Interviewer: The target is an arylesterase from Gammaproteobacteria: MSSAFATNVLLLGDSLSAGYGMQASEGWAFKAQKQLQQQFPQFKLLNFSASGETTGGGKARLARLLSKNEVDVLWIELGGNDGLRGYPINTIRNNLSQMITLAKEQGIKVILTEIHIPPSMGKRYTSMFTGLYAKLAEKHQVELMPFFIEEIALDPKLMLPDGIHPNKKAQPIIASQITEYFTEYLQRAGS

The starting minibinder is: MEFTEEEQRNLPFKAYDFIKETKDPDARDEAAEFLLLLNQGGWEGLTPRQKKAIRRFVREHNL

Folding the sequences together gives this model.
């Protein structure tokens, strides 16, 4: 019940969470942590994200990361690179499912971030890809965070020239969205 | 030894690549800690001791 005193969130994500193209202090993850710590002083974001990370790569690292850190919540932001590379949906699903299961077996709560990929990857593949996140969250009874750059990706002025990664101007906007999400999440957990 | 701004920006990529390729679990754990520290506040956010440790790690592994 006193989880408000020690909330360690391990973020296992890709370039979207690693601050691609900028200094870490300019990124949304740094900003969101500072904002959240004002209201929840014991909140800590253990950001182990890496540009280029896949669900397979994340799965391979997870057990060791959980064993070396005190983790209350595992936050998964993976699958974008898998989807852009056209990996089989079943492979992505199995990797994410195994990561969720591993965390839950240790009493660690999970937040799964929904991932959207460009429509150019094909309508059938894109639909199946997006749908797998909601199905996994329901199957494993874990939190589903909406894709936090969905609206950002619609505005070219907020994206890097590659059309995939948010730029520096987008970071405060993303930070506010993440801060709002975790404020509500932590209030529910503490109530 | 001083890292240029470009070298500083590349440190997280070097750490991640090292984590994937190394067969030394202790070195992998050390690189993972560096990745975490760099993600949290960048090179400028590190203490002098942390910077020294990273410089030594980069030199020792020819990164």
């Amino acid at each position: 019940m006193s989880s408000a005193f020690a909330t360690n969130v391990l973020l296992l994500g890709d370039s979207l969470s690693a601050g691609y193209g900028m200094q870490a202090s300019e990124g949304w993850a740094f900003k969101a942590q500072k904002q959240l710590q004002q209201q929840f002083p014991q909140f800590k974001l253990l950001n182990f994200s890496a540009s280029g990370e896949t669900t397979g790569g994340g799965k391979a690292r997870l057990a060791r990361l959980l064993s070396k850190n005190e983790v209350d919540v595992l936050w998964i932001e993976l699958g974008g690179n898998d989807g852009l590379r056209g990996y089989p949906i079943n492979t992505i699903r199995n990797n994410l499912s195994q990561m969720i299961t591993l965390a839950k077996e240790q009493g660690i709560k999970v937040i799964l971030t929904e991932i959207h990929i460009p429509p150019s990857m094909g309508k059938r593949y894109t639909s199946m890809f997006t749908g797998l996140y909601a199905k996994l969250a329901e199957k494993h009874q874990v939190e589903l965070m909406p894709f936090f750059i969905e609206e950002i990706a619609l505005d070219p002025k907020l994206m890097l020239p590659d059309g995939i990664h948010p730029n520096k101007k987008a970071q405060p906007i993303i930070a506010s969205q993440i801060t709002e999400y975790f404020t509500e999440y932590l209030q529910r957990a503490g109530s | 030894m001083e890292f240029t701004e470009e070298e500083q920006r590349n440190l997280p990529f070097k750490a991640y690549d090292f984590i994937k390729e190394t067969k030394d679990p202790d070195a992998r754990d050390e690189a993972a800690e560096f990745l975490l520290l760099l993600n949290q506040g960048g090179w400028e956010g590190l203490t002098p001791r942390q910077k020294k440790a990273i410089r030594r790690f980069v030199r020792e592994h020819n990164l």

Designer: All structures and effects here are computed predictions, not measurements.

Interviewer: The first round pairs I19L in binder helix 1 with L35G in helix 2. I19 grazes the target's R61, while L35 brushes R61 and the stretch from N47 to A50. Is binding worse or better?

Designer: Far worse, by prediction, with no reliable placement on the target. Glycine may destabilize the helix, but the two swaps can't be judged separately. The starting design remains the template, our best so far.

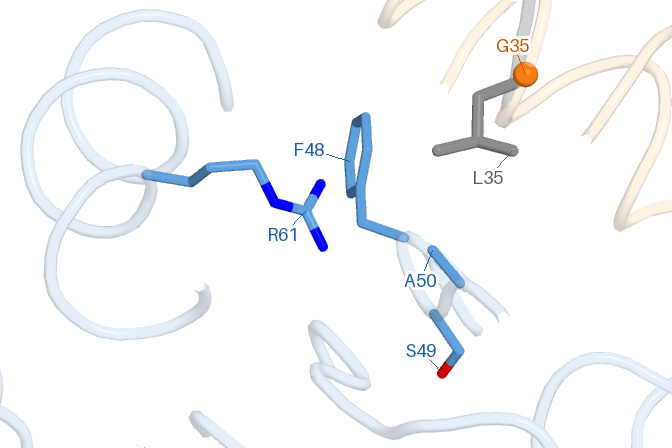
L35G overlaid on the earlier pose near target F48, S49, A50 and R61, with the old side chain gray, the new orange and the target blue. The close-ups each come from a single predicted structure, whose polar contacts are dashed; a bond that most other predictions lack is treated as absent in the text.

Interviewer: A15 in helix 1 has no lasting contact with the target. Is binding preserved with A15L?

Designer: No, it's predicted to fall. Leucine makes no lasting contact either, so the interface offers no explanation.

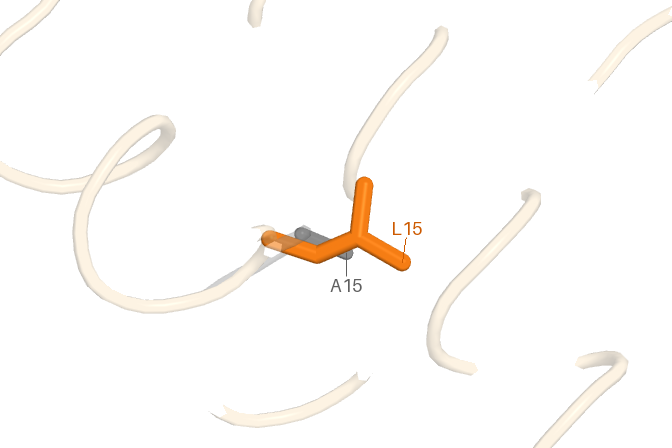
A15L, with no target residue close enough to draw.

Interviewer: P25 and A27 in helix 2 also lack steady contacts. How do P25L and A27L together affect affinity?

Designer: Predicted affinity increases. L25 rests against the target's R64 and the binder's D29 settles against K68, while L27 stays uninvolved. The added packing may help, though neither swap is tested alone. Both enter the template.

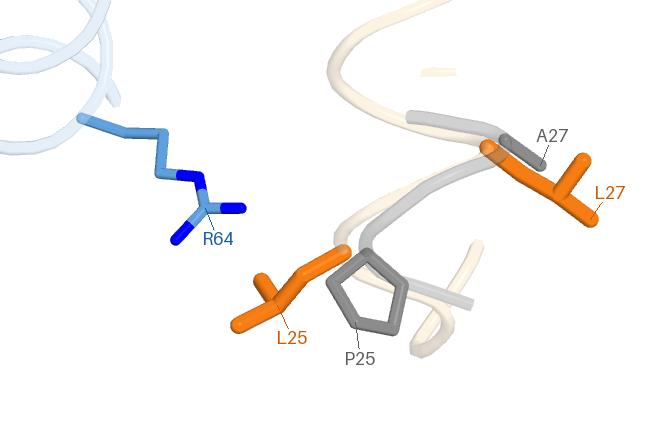
P25L and A27L, shown with target R64.

Interviewer: F13 in helix 1 lies against the target's Y20 and S51. Is binding worse or better with F13Q?

Designer: Better, in the prediction. Q13 hydrogen-bonds to the backbone of S51, suggesting that this loop suits an amide more than a ring. The binder's Q8 also gains a hydrogen bond to Q23, R9 meets M22, and Y16 meets R61. The template takes Q13.

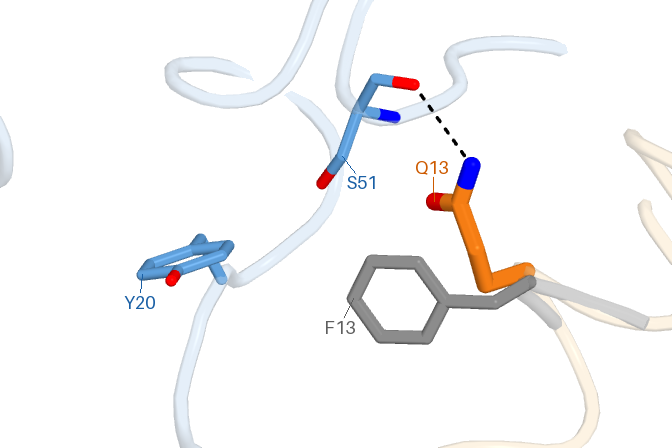
F13Q beside target Y20 and S51.

Interviewer: L36 in helix 2 covers the target's L46, N47 and F48. Does binding hold up with L36H?

Designer: No, modelled binding is reduced. Histidine keeps L46 and F48 but misses N47, and the binder's L35 loses contact with F48. A rigid ring may fit this surface less well.

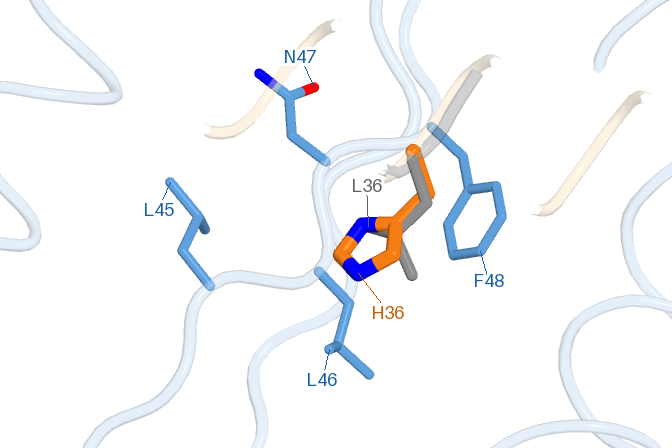
L36H beside target L45, L46, N47 and F48.

Interviewer: A32, also in helix 2, only just reaches the target's F48 and L65. What does A32Q do to affinity?

Designer: Computed affinity rises. Glutamine hydrogen-bonds to R61 and leans on L65, so its length and polar tip seem to suit this mixed patch. That apparently outweighs the packing lost between binder Y16, L25 and L35 and target R61, R64 and F48, respectively. Q32 joins the template.

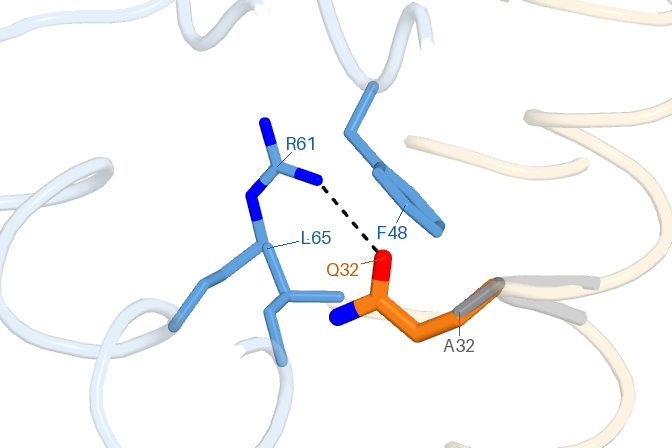
A32Q among target F48, R61 and L65.

Interviewer: Q40 in helix 2 hydrogen-bonds to the backbone of the target's L45. Worse or better with Q40W?

Designer: Predicted binding is far worse, and the complex has no dependable arrangement. Tryptophan probably can't reproduce the amide's bond to that strand.

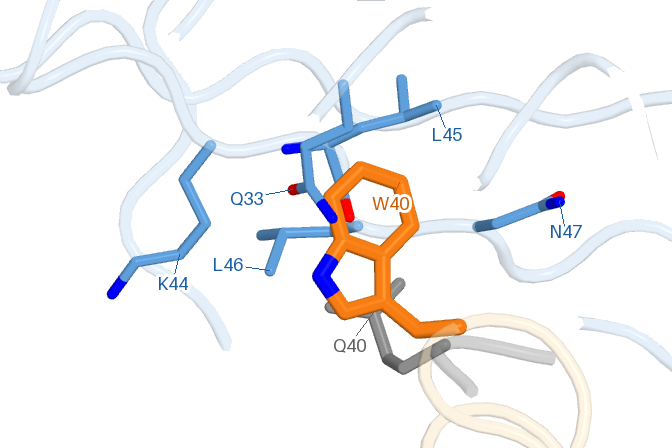
Q40W overlaid on the earlier pose near target Q33, K44, L45, L46 and N47.

Interviewer: Its neighbor N39 sits against the target's N47 and hydrogen-bonds to the backbone of N47 and S49. Is binding preserved with N39Q?

Designer: No, it's predicted to drop sharply, leaving the binder's position uncertain. The amide is the same, but an extra methylene probably pushes it out of register with the backbone.

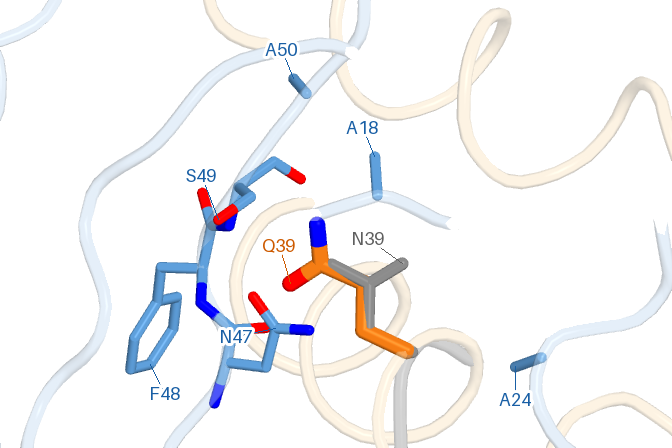
N39Q overlaid on the earlier pose near target A18, A24, N47, F48, S49 and A50.

Interviewer: D29 in helix 2 forms a salt bridge with the target's R64. How does affinity respond to D29Y?

Designer: Expected affinity decreases greatly, and no convincing complex emerges. The likely cause is losing a negative charge beside the target's positive R64 and K68.

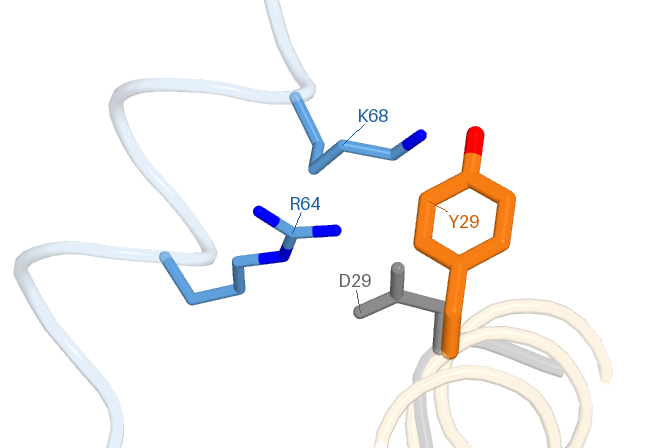
D29Y overlaid on the earlier pose near target R64 and K68.

Interviewer: Back to L36, over the target's L46, N47 and F48. Is L36F worse or better?

Designer: Worse, as modelled. Like histidine, phenylalanine touches L46 and F48 but not N47. Both polar and nonpolar rings fall short, which points to shape.

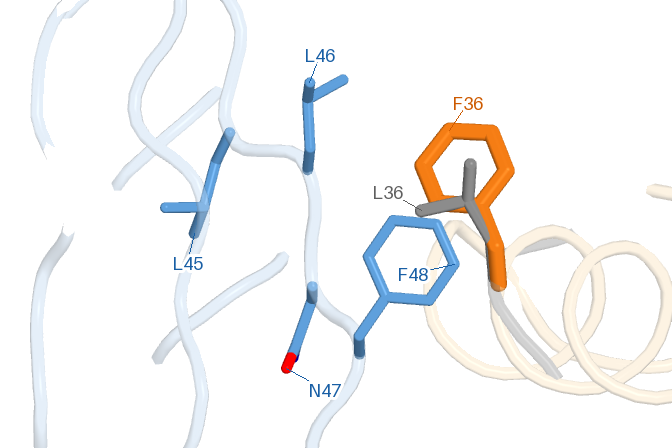
L36F beside target L45, L46, N47 and F48.

Interviewer: The template's D29 still pairs with the target's R64. Does D29Q preserve binding?

Designer: No, predicted binding is greatly reduced. Glutamine lies along R64 and K68 without a salt bridge, and the binder's Q32 loses both R61 and L65. With two different neutral replacements faring badly, the charge looks important.

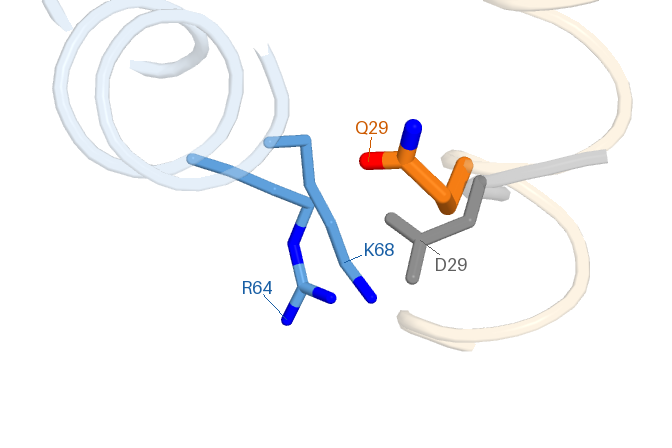
D29Q beside target R64 and K68.

Interviewer: G42, in a binder loop, skims the target's A24. What is the effect of G42R on affinity?

Designer: It decreases in the prediction, even though arginine reaches the target's S25 and the binder's L35 regains F48. Those contacts don't account for the decline; perhaps the loop needs glycine's flexibility.

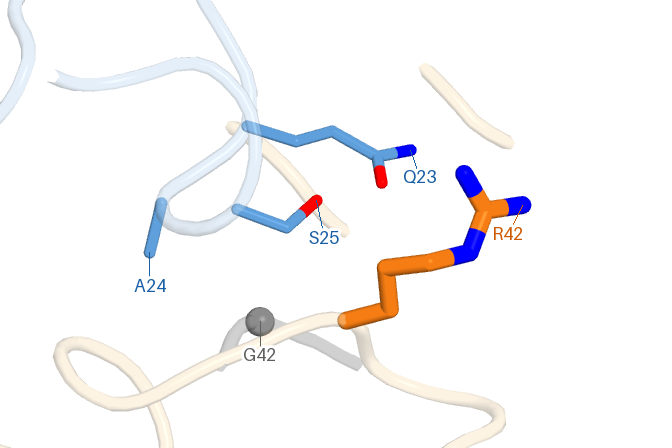
G42R near target Q23, A24 and S25.

Interviewer: Nearby in the loop, E44 hydrogen-bonds to the target's S25. Worse or better with E44D?

Designer: Neither; predicted binding is about the same. The shorter aspartate has no lasting contact, so that bond appears dispensable. The template keeps E44.

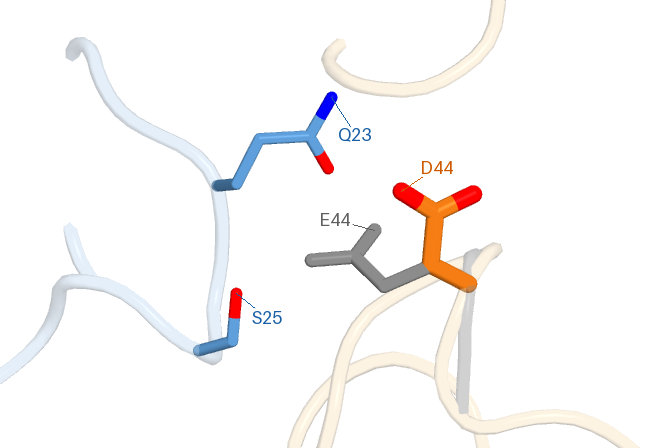
E44D near target Q23 and S25.

Interviewer: Y16 in helix 1 rests on the target's A50 and E53 and hydrogen-bonds to E53. Is binding preserved with Y16V?

Designer: No, computed binding falls steeply. Valine retains only A50, while the binder's R9 loses M22 and Q13 loses its bond to S51. Tyrosine's reach and hydroxyl seem to hold this helix against the target.

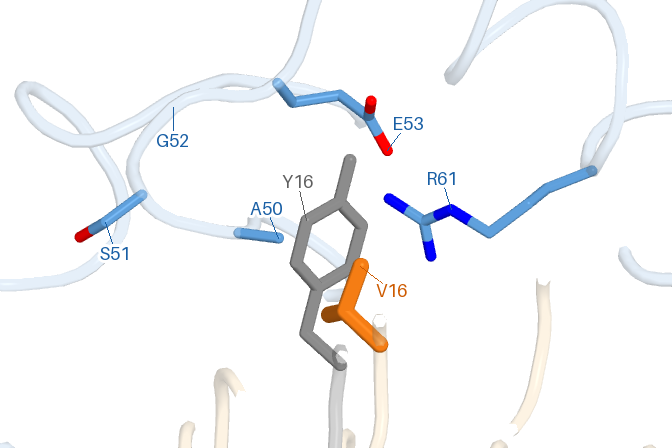
Y16V among target A50, S51, G52, E53 and R61.

Interviewer: The next round returns to L36 and its contacts with the target's L46, N47 and F48. How does L36E affect affinity?

Designer: There's no discernible predicted effect. Glutamate touches L46 and F48, and the binder's Q40 gains a hydrogen bond to Q33. It misses N47 just as the rings do, so that loss alone can't explain their results. A flexible chain may fit better, or the new bond may compensate. L36 stays.

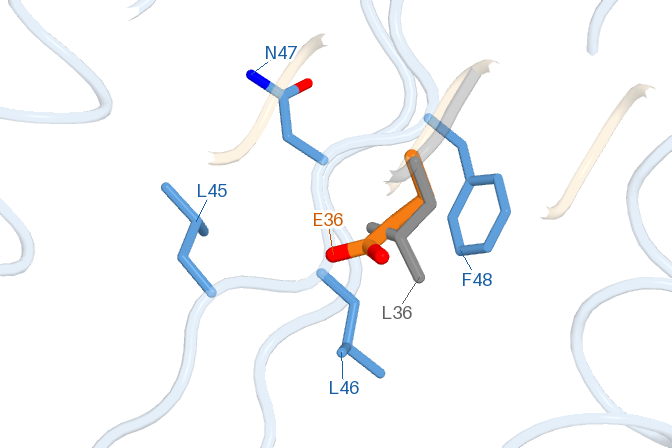
L36E beside target L45, L46, N47 and F48.

Interviewer: I19 makes only glancing contact with the target's R61. Is binding worse or better with I19R?

Designer: Far worse, by prediction, with no trustworthy binding position. A positive charge so near R61 may be repelled, or the binder's fold may depend on isoleucine, which would also fit the earlier round containing I19L.

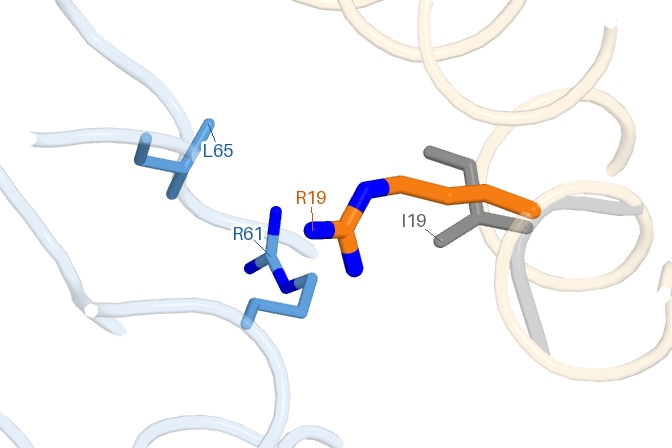
I19R overlaid on the earlier pose near target R61 and L65.

Interviewer: R9 in helix 1 leans on the target's M22, and Q40 bonds to the L45 backbone. Is binding preserved with R9V plus Q40L?

Designer: No, it's predicted to be much weaker, and the placement becomes unreliable. Leucine can't make that hydrogen bond, which echoes Q40W, but the shorter valine could share the blame.

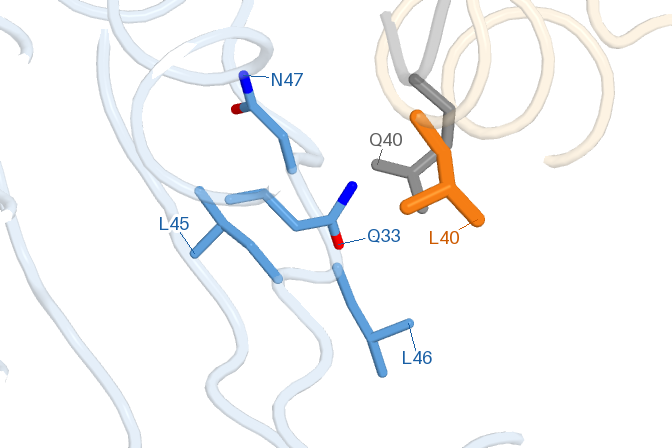
Q40L near target Q33, L45, L46 and N47.

Interviewer: Which design comes out best overall?

Designer: The template carrying F13Q, P25L, A27L and A32Q. It has a confidently modelled interface and is predicted to bind far better than the start: MEFTEEEQRNLPQKAYDFIKETKDLDLRDEAQEFLLLLNQGGWEGLTPRQKKAIRRFVREHNL

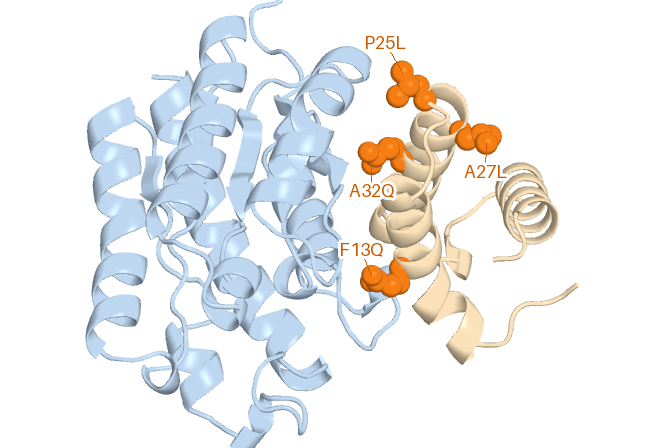
The final complex, with the target pale blue, the binder pale orange and the changed side chains as orange spheres.

Interviewer: So what does this target want from a binder?

Designer: The predictions favor well-placed amides facing its exposed backbone: glutamine at binder position 13 for S51, asparagine at 39 for N47 and S49, and glutamine at 40 for L45. They favor tyrosine at 16 for A50 and E53, aspartate at 29 for R64, and glutamine at 32 for R61 and L65. Position 36, over L46 and F48, accepts leucine or glutamate, and the bond from 44 seems optional. Leucines at 25 and 27 are supported only as a pair.

The predictions argue against neutralizing 29, shrinking 16, lengthening 39, and placing rings at 36 or hydrophobic residues at 40. They also favor leaving A15, I19 and G42 alone, although these make little or no contact with the target.